Student: The target is ferrous iron transport protein A from Psychrobacter: MSITIIPSQNTTTDTSTFSDNKTTSSPVCSLLDFDKRQPAIIDEIVANSRFGEIDGAISQRLKDLGFLPNTLIHIVAKGLFGKPPYAVQLSTGAQFSLRADELIKIQCRAVT

The starting minibinder is: QSRKERLVAFMRAIAAHLKSKRHKRILLELADILEREGGVTKDELDMLQVALNNLAKMTRNGRADGVEHVIDILMEFFGVHDN

All structures and binding outcomes here are computational predictions, and none has been measured. How does the binder mutation M47W affect the bound state?

Tutor: It is predicted to destabilise it greatly. Met47, in the binder's third helix, rests against target Pro85. Tryptophan yields no reliable pose, perhaps because its rigid rings cannot fit where flexible methionine does.

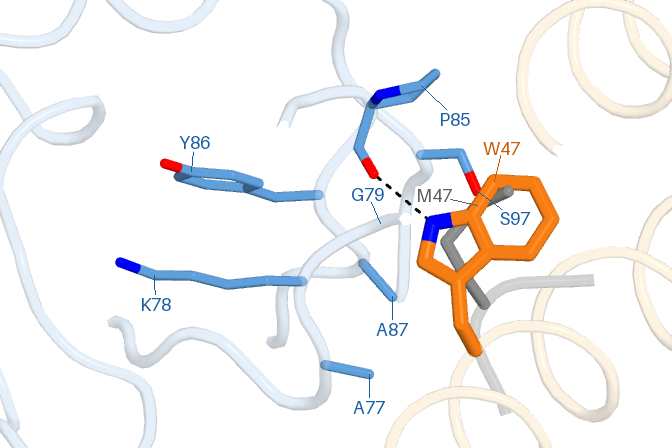
M47W is shown with the old side chain gray, the new one orange and target residues, including Pro85 and Tyr86, blue. Here and below, any dashes link polar atoms that lie close in one sampled model; only those that persist from model to model count as bonds in the text.

Student: How does the I73S variant stack up against the parent sequence?

Tutor: Behind it on predicted binding. Ile73, in the binder's fourth helix, lies against target Pro85, Ser97 and Arg99. Small, polar serine probably cannot cover that patch, and the binder's placement becomes uncertain.

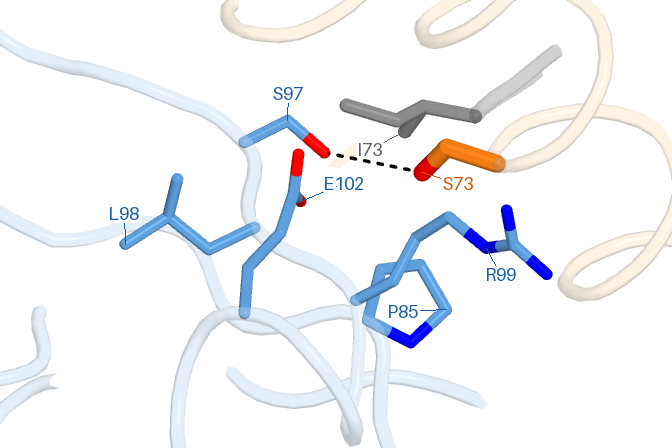
I73S is shown with target Pro85, Ser97 and Arg99.

Student: Briefly: M47T and binding?

Tutor: It is expected to impair it severely. No convincing complex emerges, and short, branched threonine may lack methionine's reach toward target Pro85.

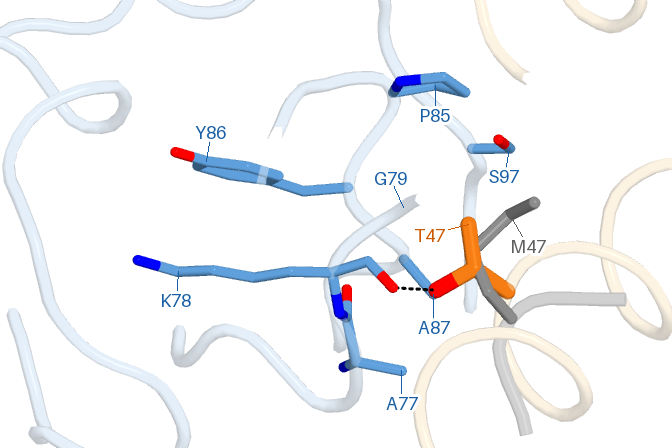
M47T appears beside target Ala77, Pro85 and Ala87.

Student: If the binder carried V50Y, would binding get stronger?

Tutor: No, it is predicted to weaken sharply. Val50, in the binder's third helix, nestles against target Ala87, Gln95 and Phe96. Tyrosine gives no dependable pose and is probably too large for that site.

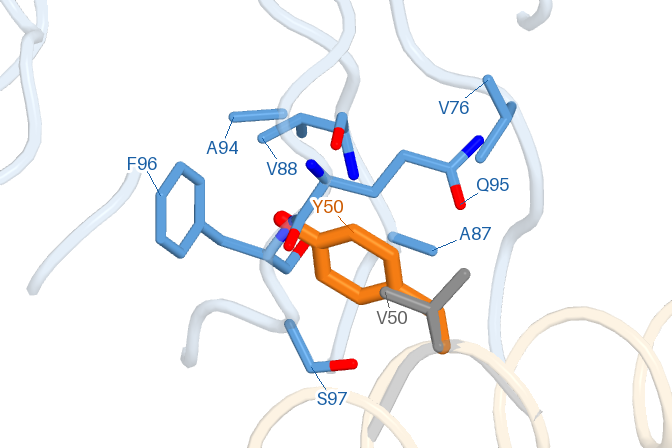
V50Y is overlaid on the parent's pose near target Ala87, Gln95 and Phe96.

Student: So if I introduce E44L, does binding go down?

Tutor: No, predicted binding holds steady. In the third helix, leucine touches target Leu80 as glutamate does, suggesting the charge is dispensable. Binder Met47 gains target Tyr86, while binder Glu76 loses its packing against target Arg99. The parent sequence stays.

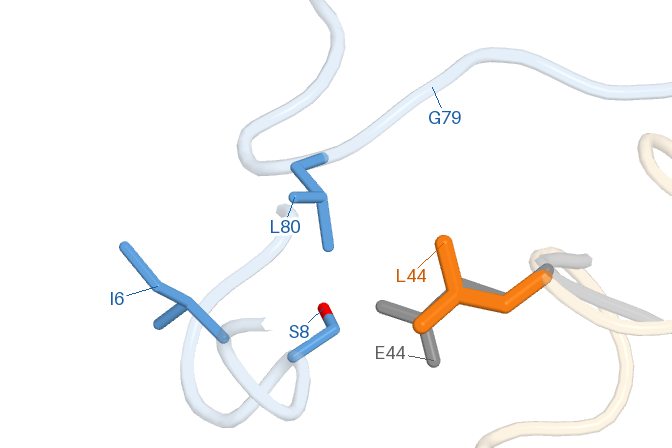
E44L is shown near target Gly79 and Leu80, with the parent overlaid on the new pose.

Student: How would you characterise the impact of E44F on the bound state?

Tutor: The modelled complex is strongly destabilised, with no trustworthy pose. Since leucine is tolerated beside target Leu80, the aromatic ring's shape is a likelier problem than the lost charge.

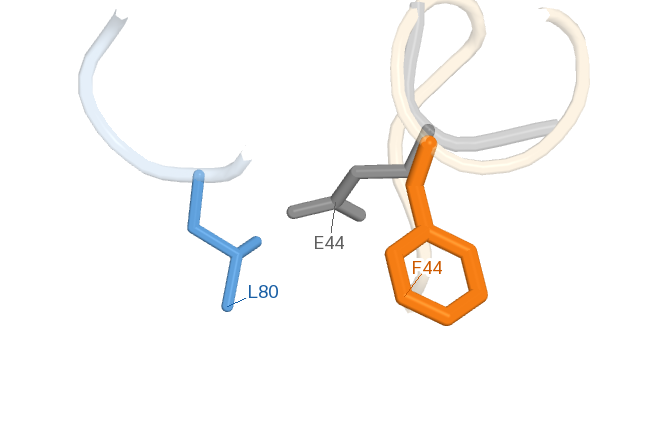
E44F appears beside target Leu80.

Student: How does D43E compare with the parent sequence?

Tutor: Roughly level in predicted binding, so it is not kept. Either acid in this third-helix position forms a salt bridge with target Lys36. The longer glutamate also touches target Ala77 and hydrogen-bonds to the Lys78 backbone. The pose shifts, with binder Met47 again gaining target Tyr86 and binder Glu76 losing its packing against target Arg99.

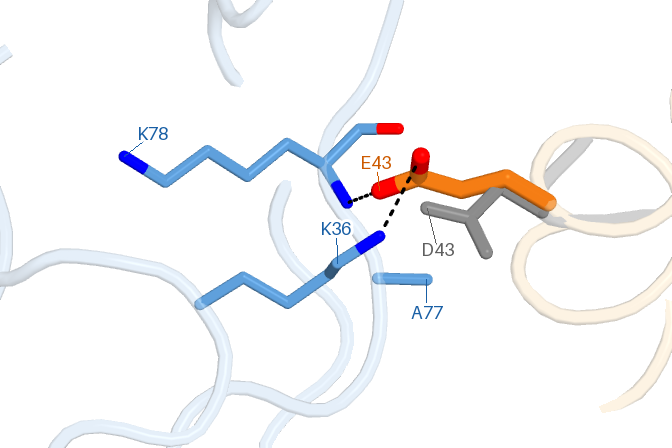
D43E is shown with target Lys36, Ala77 and Lys78, with the parent overlaid on the new pose.

Student: Briefly: D46N and binding?

Tutor: It is predicted to impair it, leaving the pose uncertain. Asp46, in the binder's third helix, only grazes target Ala77, so its contacts do not explain the cost of removing its charge.

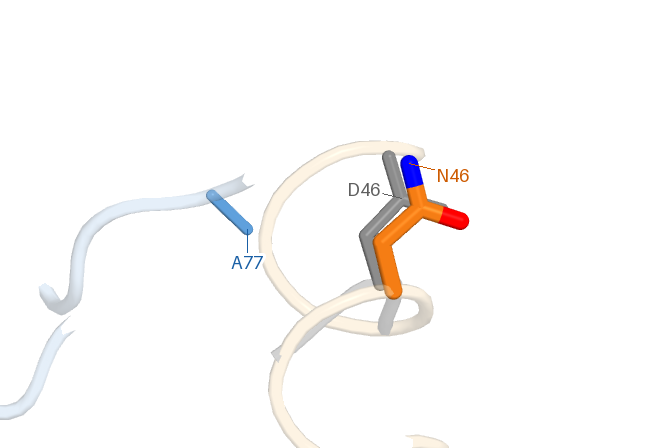
D46N appears beside target Ala77.

Student: Would N54Y make binding stronger?

Tutor: No, it is expected to become far weaker. Asn54, in the binder's third helix, hydrogen-bonds to the backbone of target Gln95 and Ser97. A compact amide suits that strand, and tyrosine, which gives no settled pose, probably cannot reproduce its geometry.

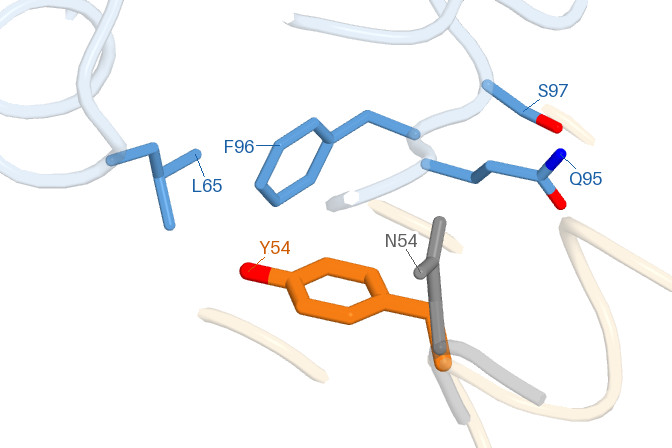
N54Y is shown with target Gln95, Phe96 and Ser97.

Student: If I introduce H69S, does binding go down?

Tutor: Yes, predicted binding drops steeply, and no clear pose remains. His69, in the binder's fourth helix, hydrogen-bonds to target Glu102. Serine may be too short to reach a polar partner there.

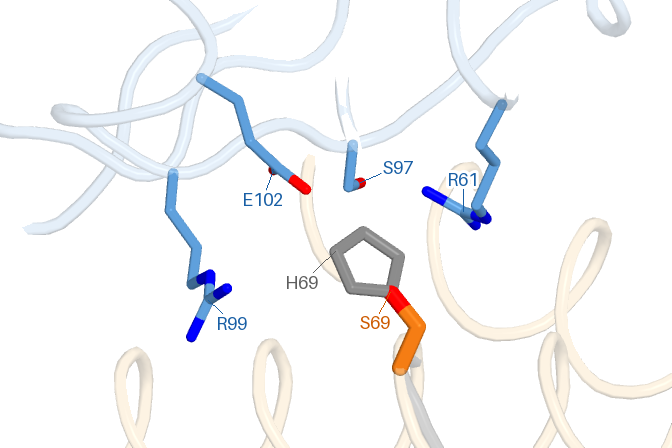
H69S is overlaid on the parent's pose near target Arg61, Arg99 and Glu102.

Student: What does M58Y do to the bound state?

Tutor: It is predicted to stabilise it, and Tyr58 joins the parent sequence. Methionine in this third-helix position has no consistent target contact, whereas tyrosine brushes target Leu65 and Phe96. Binder His69 also settles against target Glu102. The ring may cover a little hydrophobic surface, though its contacts are faint.

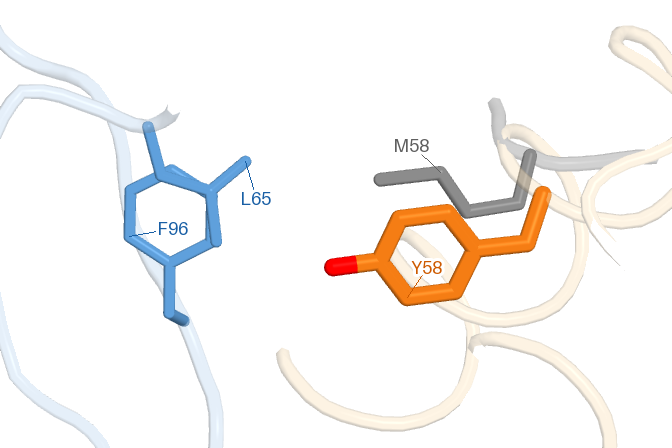
M58Y appears beside target Leu65 and Phe96.

Student: How does V50Y stack up against this parent sequence?

Tutor: Far behind it in computed binding, again without a reliable pose. Tyr58 apparently does nothing to make room beside target Ala87, Gln95 and Phe96.

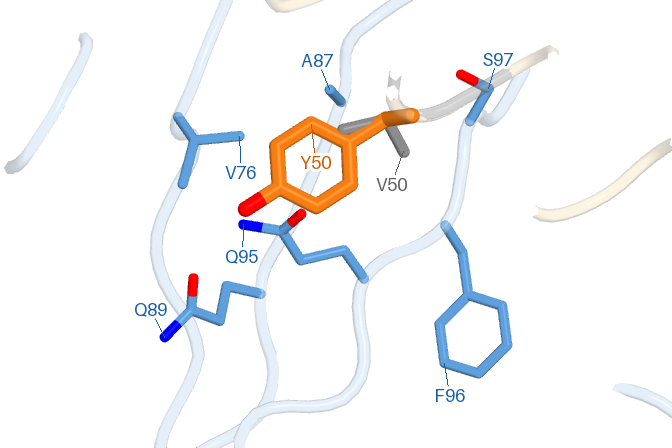
V50Y is overlaid on the parent's pose near target Ala87, Gln89 and Phe96.

Student: Briefly: H69D and binding?

Tutor: Essentially no predicted effect, so the binder keeps His69. Aspartate gives up histidine's hydrogen bond and packing with target Glu102 and puts a like charge near it, but forms salt bridges with target Arg61 and Arg99. These plausibly compensate in a way that uncharged serine cannot.

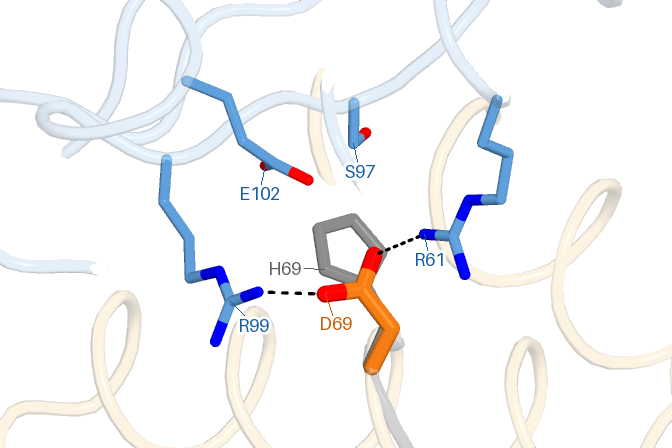
H69D is shown with target Arg61, Arg99 and Glu102.

Student: If the binder carried M47S, would binding get stronger?

Tutor: No, it is predicted to weaken greatly. Methionine here lies against target Ala77 and Pro85. Serine keeps Ala77 but trades the Pro85 packing for a hydrogen bond to its backbone. Binder Ala51 loses its backbone hydrogen bond to target Ser97, and binder His69 its packing against target Glu102. New contacts from binder Asp43 and Val50, to target Lys78 and Ser97 respectively, seem a poor substitute for methionine's nonpolar bulk.

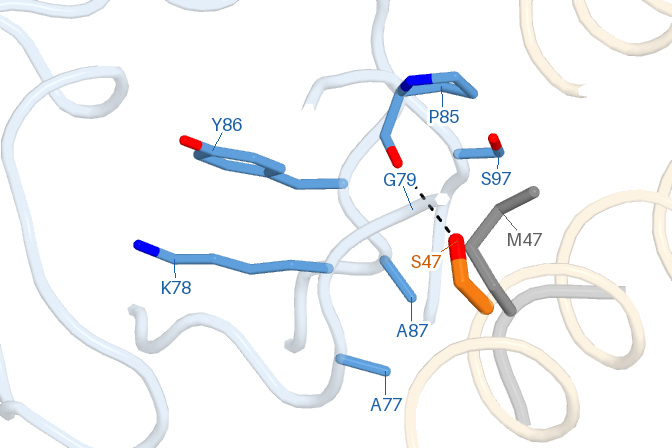
M47S appears beside target Ala77, Pro85 and Ser97.

Student: So if I introduce V50A, does binding go down?

Tutor: Yes, modelled binding falls sharply, and the pose is unresolved. Alanine probably underfills the site at target Ala87, Gln95 and Phe96 that tyrosine overfills.

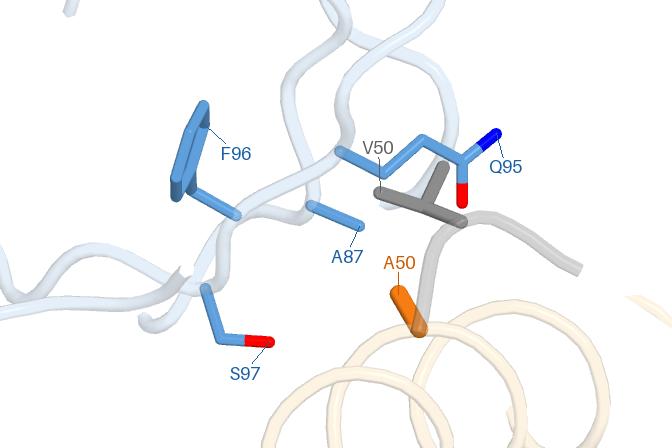
V50A is shown with target Ala87, Gln95 and Phe96.

Student: How would you characterise the impact of E37M on the bound state?

Tutor: The predicted complex is greatly stabilised, and Met37 enters the parent sequence. Glutamate in this binder loop makes no lasting target contact, but methionine reaches target Leu80, plausibly shielding it from water. Binder Asp43 and Glu76 gain hydrogen bonds to the target backbone at Lys78 and Ala100 respectively, and binder Met47 also meets Lys78.

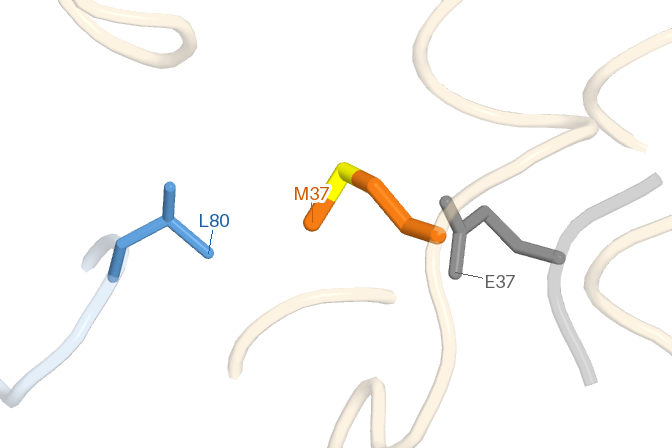
E37M appears beside target Leu80.

Student: How does Q1M compare with the parent sequence?

Tutor: Roughly level in predicted binding, and it is not carried forward. Neither residue at the binder's N-terminus engages the target consistently.

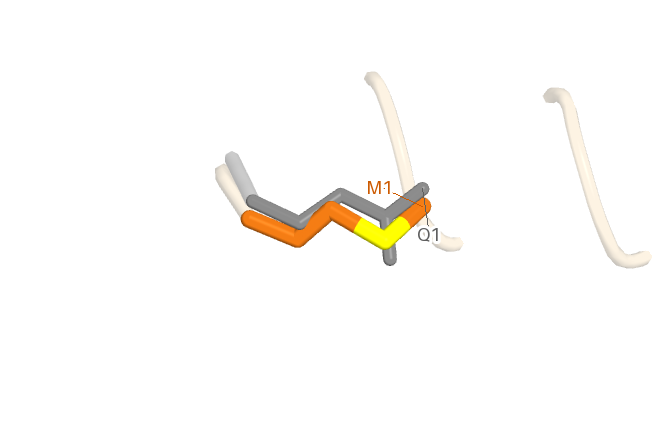
Q1M is shown with no target residue close enough to draw.

Student: Briefly: V50Y and binding, with Met37 present?

Tutor: It is expected to impair it severely. This time there is a pose: tyrosine keeps target Ala87 and Gln95, adds Val76 and Ala77, and loses Phe96. Binder Met47 and Ile73 gain packing, but binder Asp43 leaves Ala77, and the hydrogen bonds from binder Ala51 to target Ser97 and binder Asn54 to target Gln95 disappear. The ring may pry the helix from that strand.

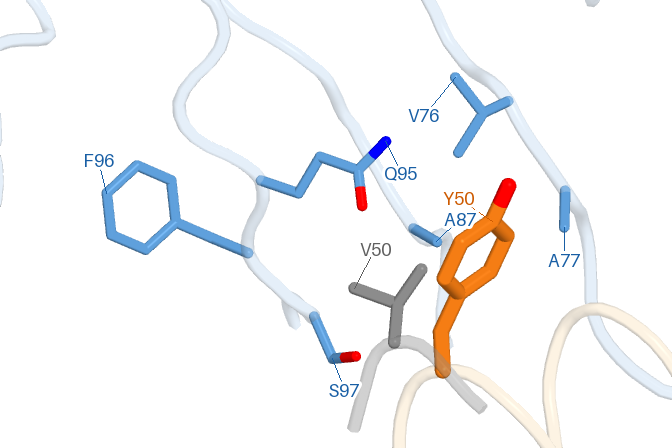
V50Y is shown with target Val76, Ala77, Ala87 and Gln95.

Student: Would V70E make binding stronger?

Tutor: Yes, it is predicted to get much stronger, and the mutation is kept. Valine in this fourth-helix position has no persistent target contact, and glutamate only skims target Ser97. Binder Met47 exchanges target Ala77 for Ala87 and Ser97, and binder Ile73 gains target Leu98. Meanwhile, binder Asn54 loses its hydrogen bond to target Ser97, and binder Asp65 its salt bridge with target Arg61. Repacking may help, but the contacts do not clearly explain so large a gain.

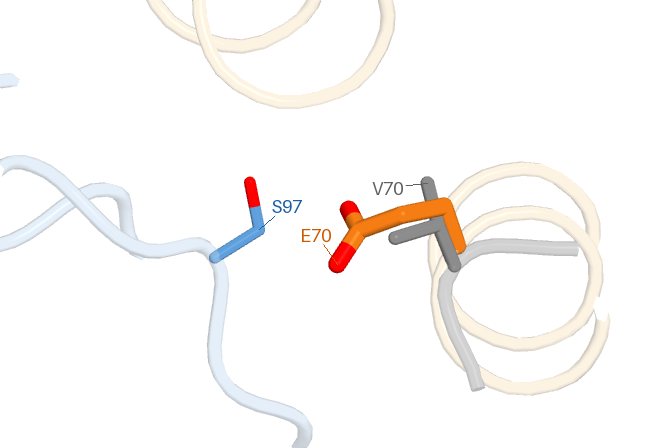
V70E appears beside target Ser97.

Student: Which variant is best overall?

Tutor: The one combining E37M, M58Y and V70E, predicted to bind far better than the start, with a confidently modelled interface: QSRKERLVAFMRAIAAHLKSKRHKRILLELADILERMGGVTKDELDMLQVALNNLAKYTRNGRADGVEHEIDILMEFFGVHDN

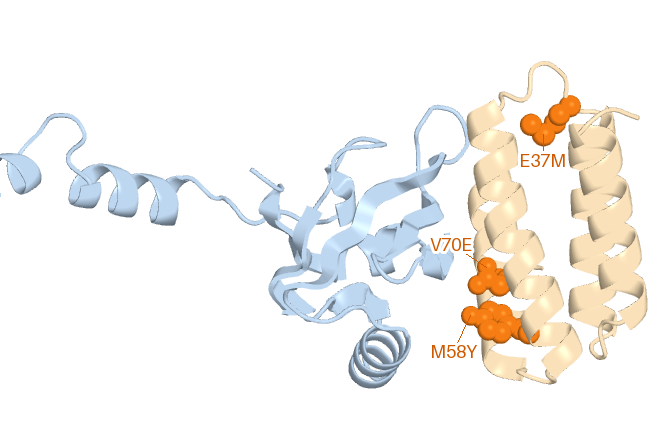
The whole final complex is shown with the target pale blue, the binder pale orange and the E37M, M58Y and V70E side chains as orange spheres.

Student: What does this target want from a binder?

Tutor: The predictions favour closely fitted nonpolar side chains at the centre: binder Met47 and Ile73 around target Pro85 and Ser97, and binder Val50 against target Ala87, Gln95 and Phe96. Binder Met37 extends that cover to target Leu80, alongside binder Phe77, which no variant tests.

Around this core, they favour matched polar groups: an acid at binder position 43 for target Lys36, asparagine at 54 for the target's Gln95 backbone, and histidine or aspartate at 69 for the target's charged patch of Arg61, Arg99 and Glu102. Binder Asp72 and Glu76, also untested, engage that same Arg99. At the binder's margins, Asp46, Tyr58 and Glu70 are preferred despite their light contacts.

The predictions disfavour shrinking binder positions 47, 50 or 73, putting serine at 69, or placing aromatic rings at 44, 47, 50 or 54. They favour preserving the core and building outward from positions that do not yet engage the target.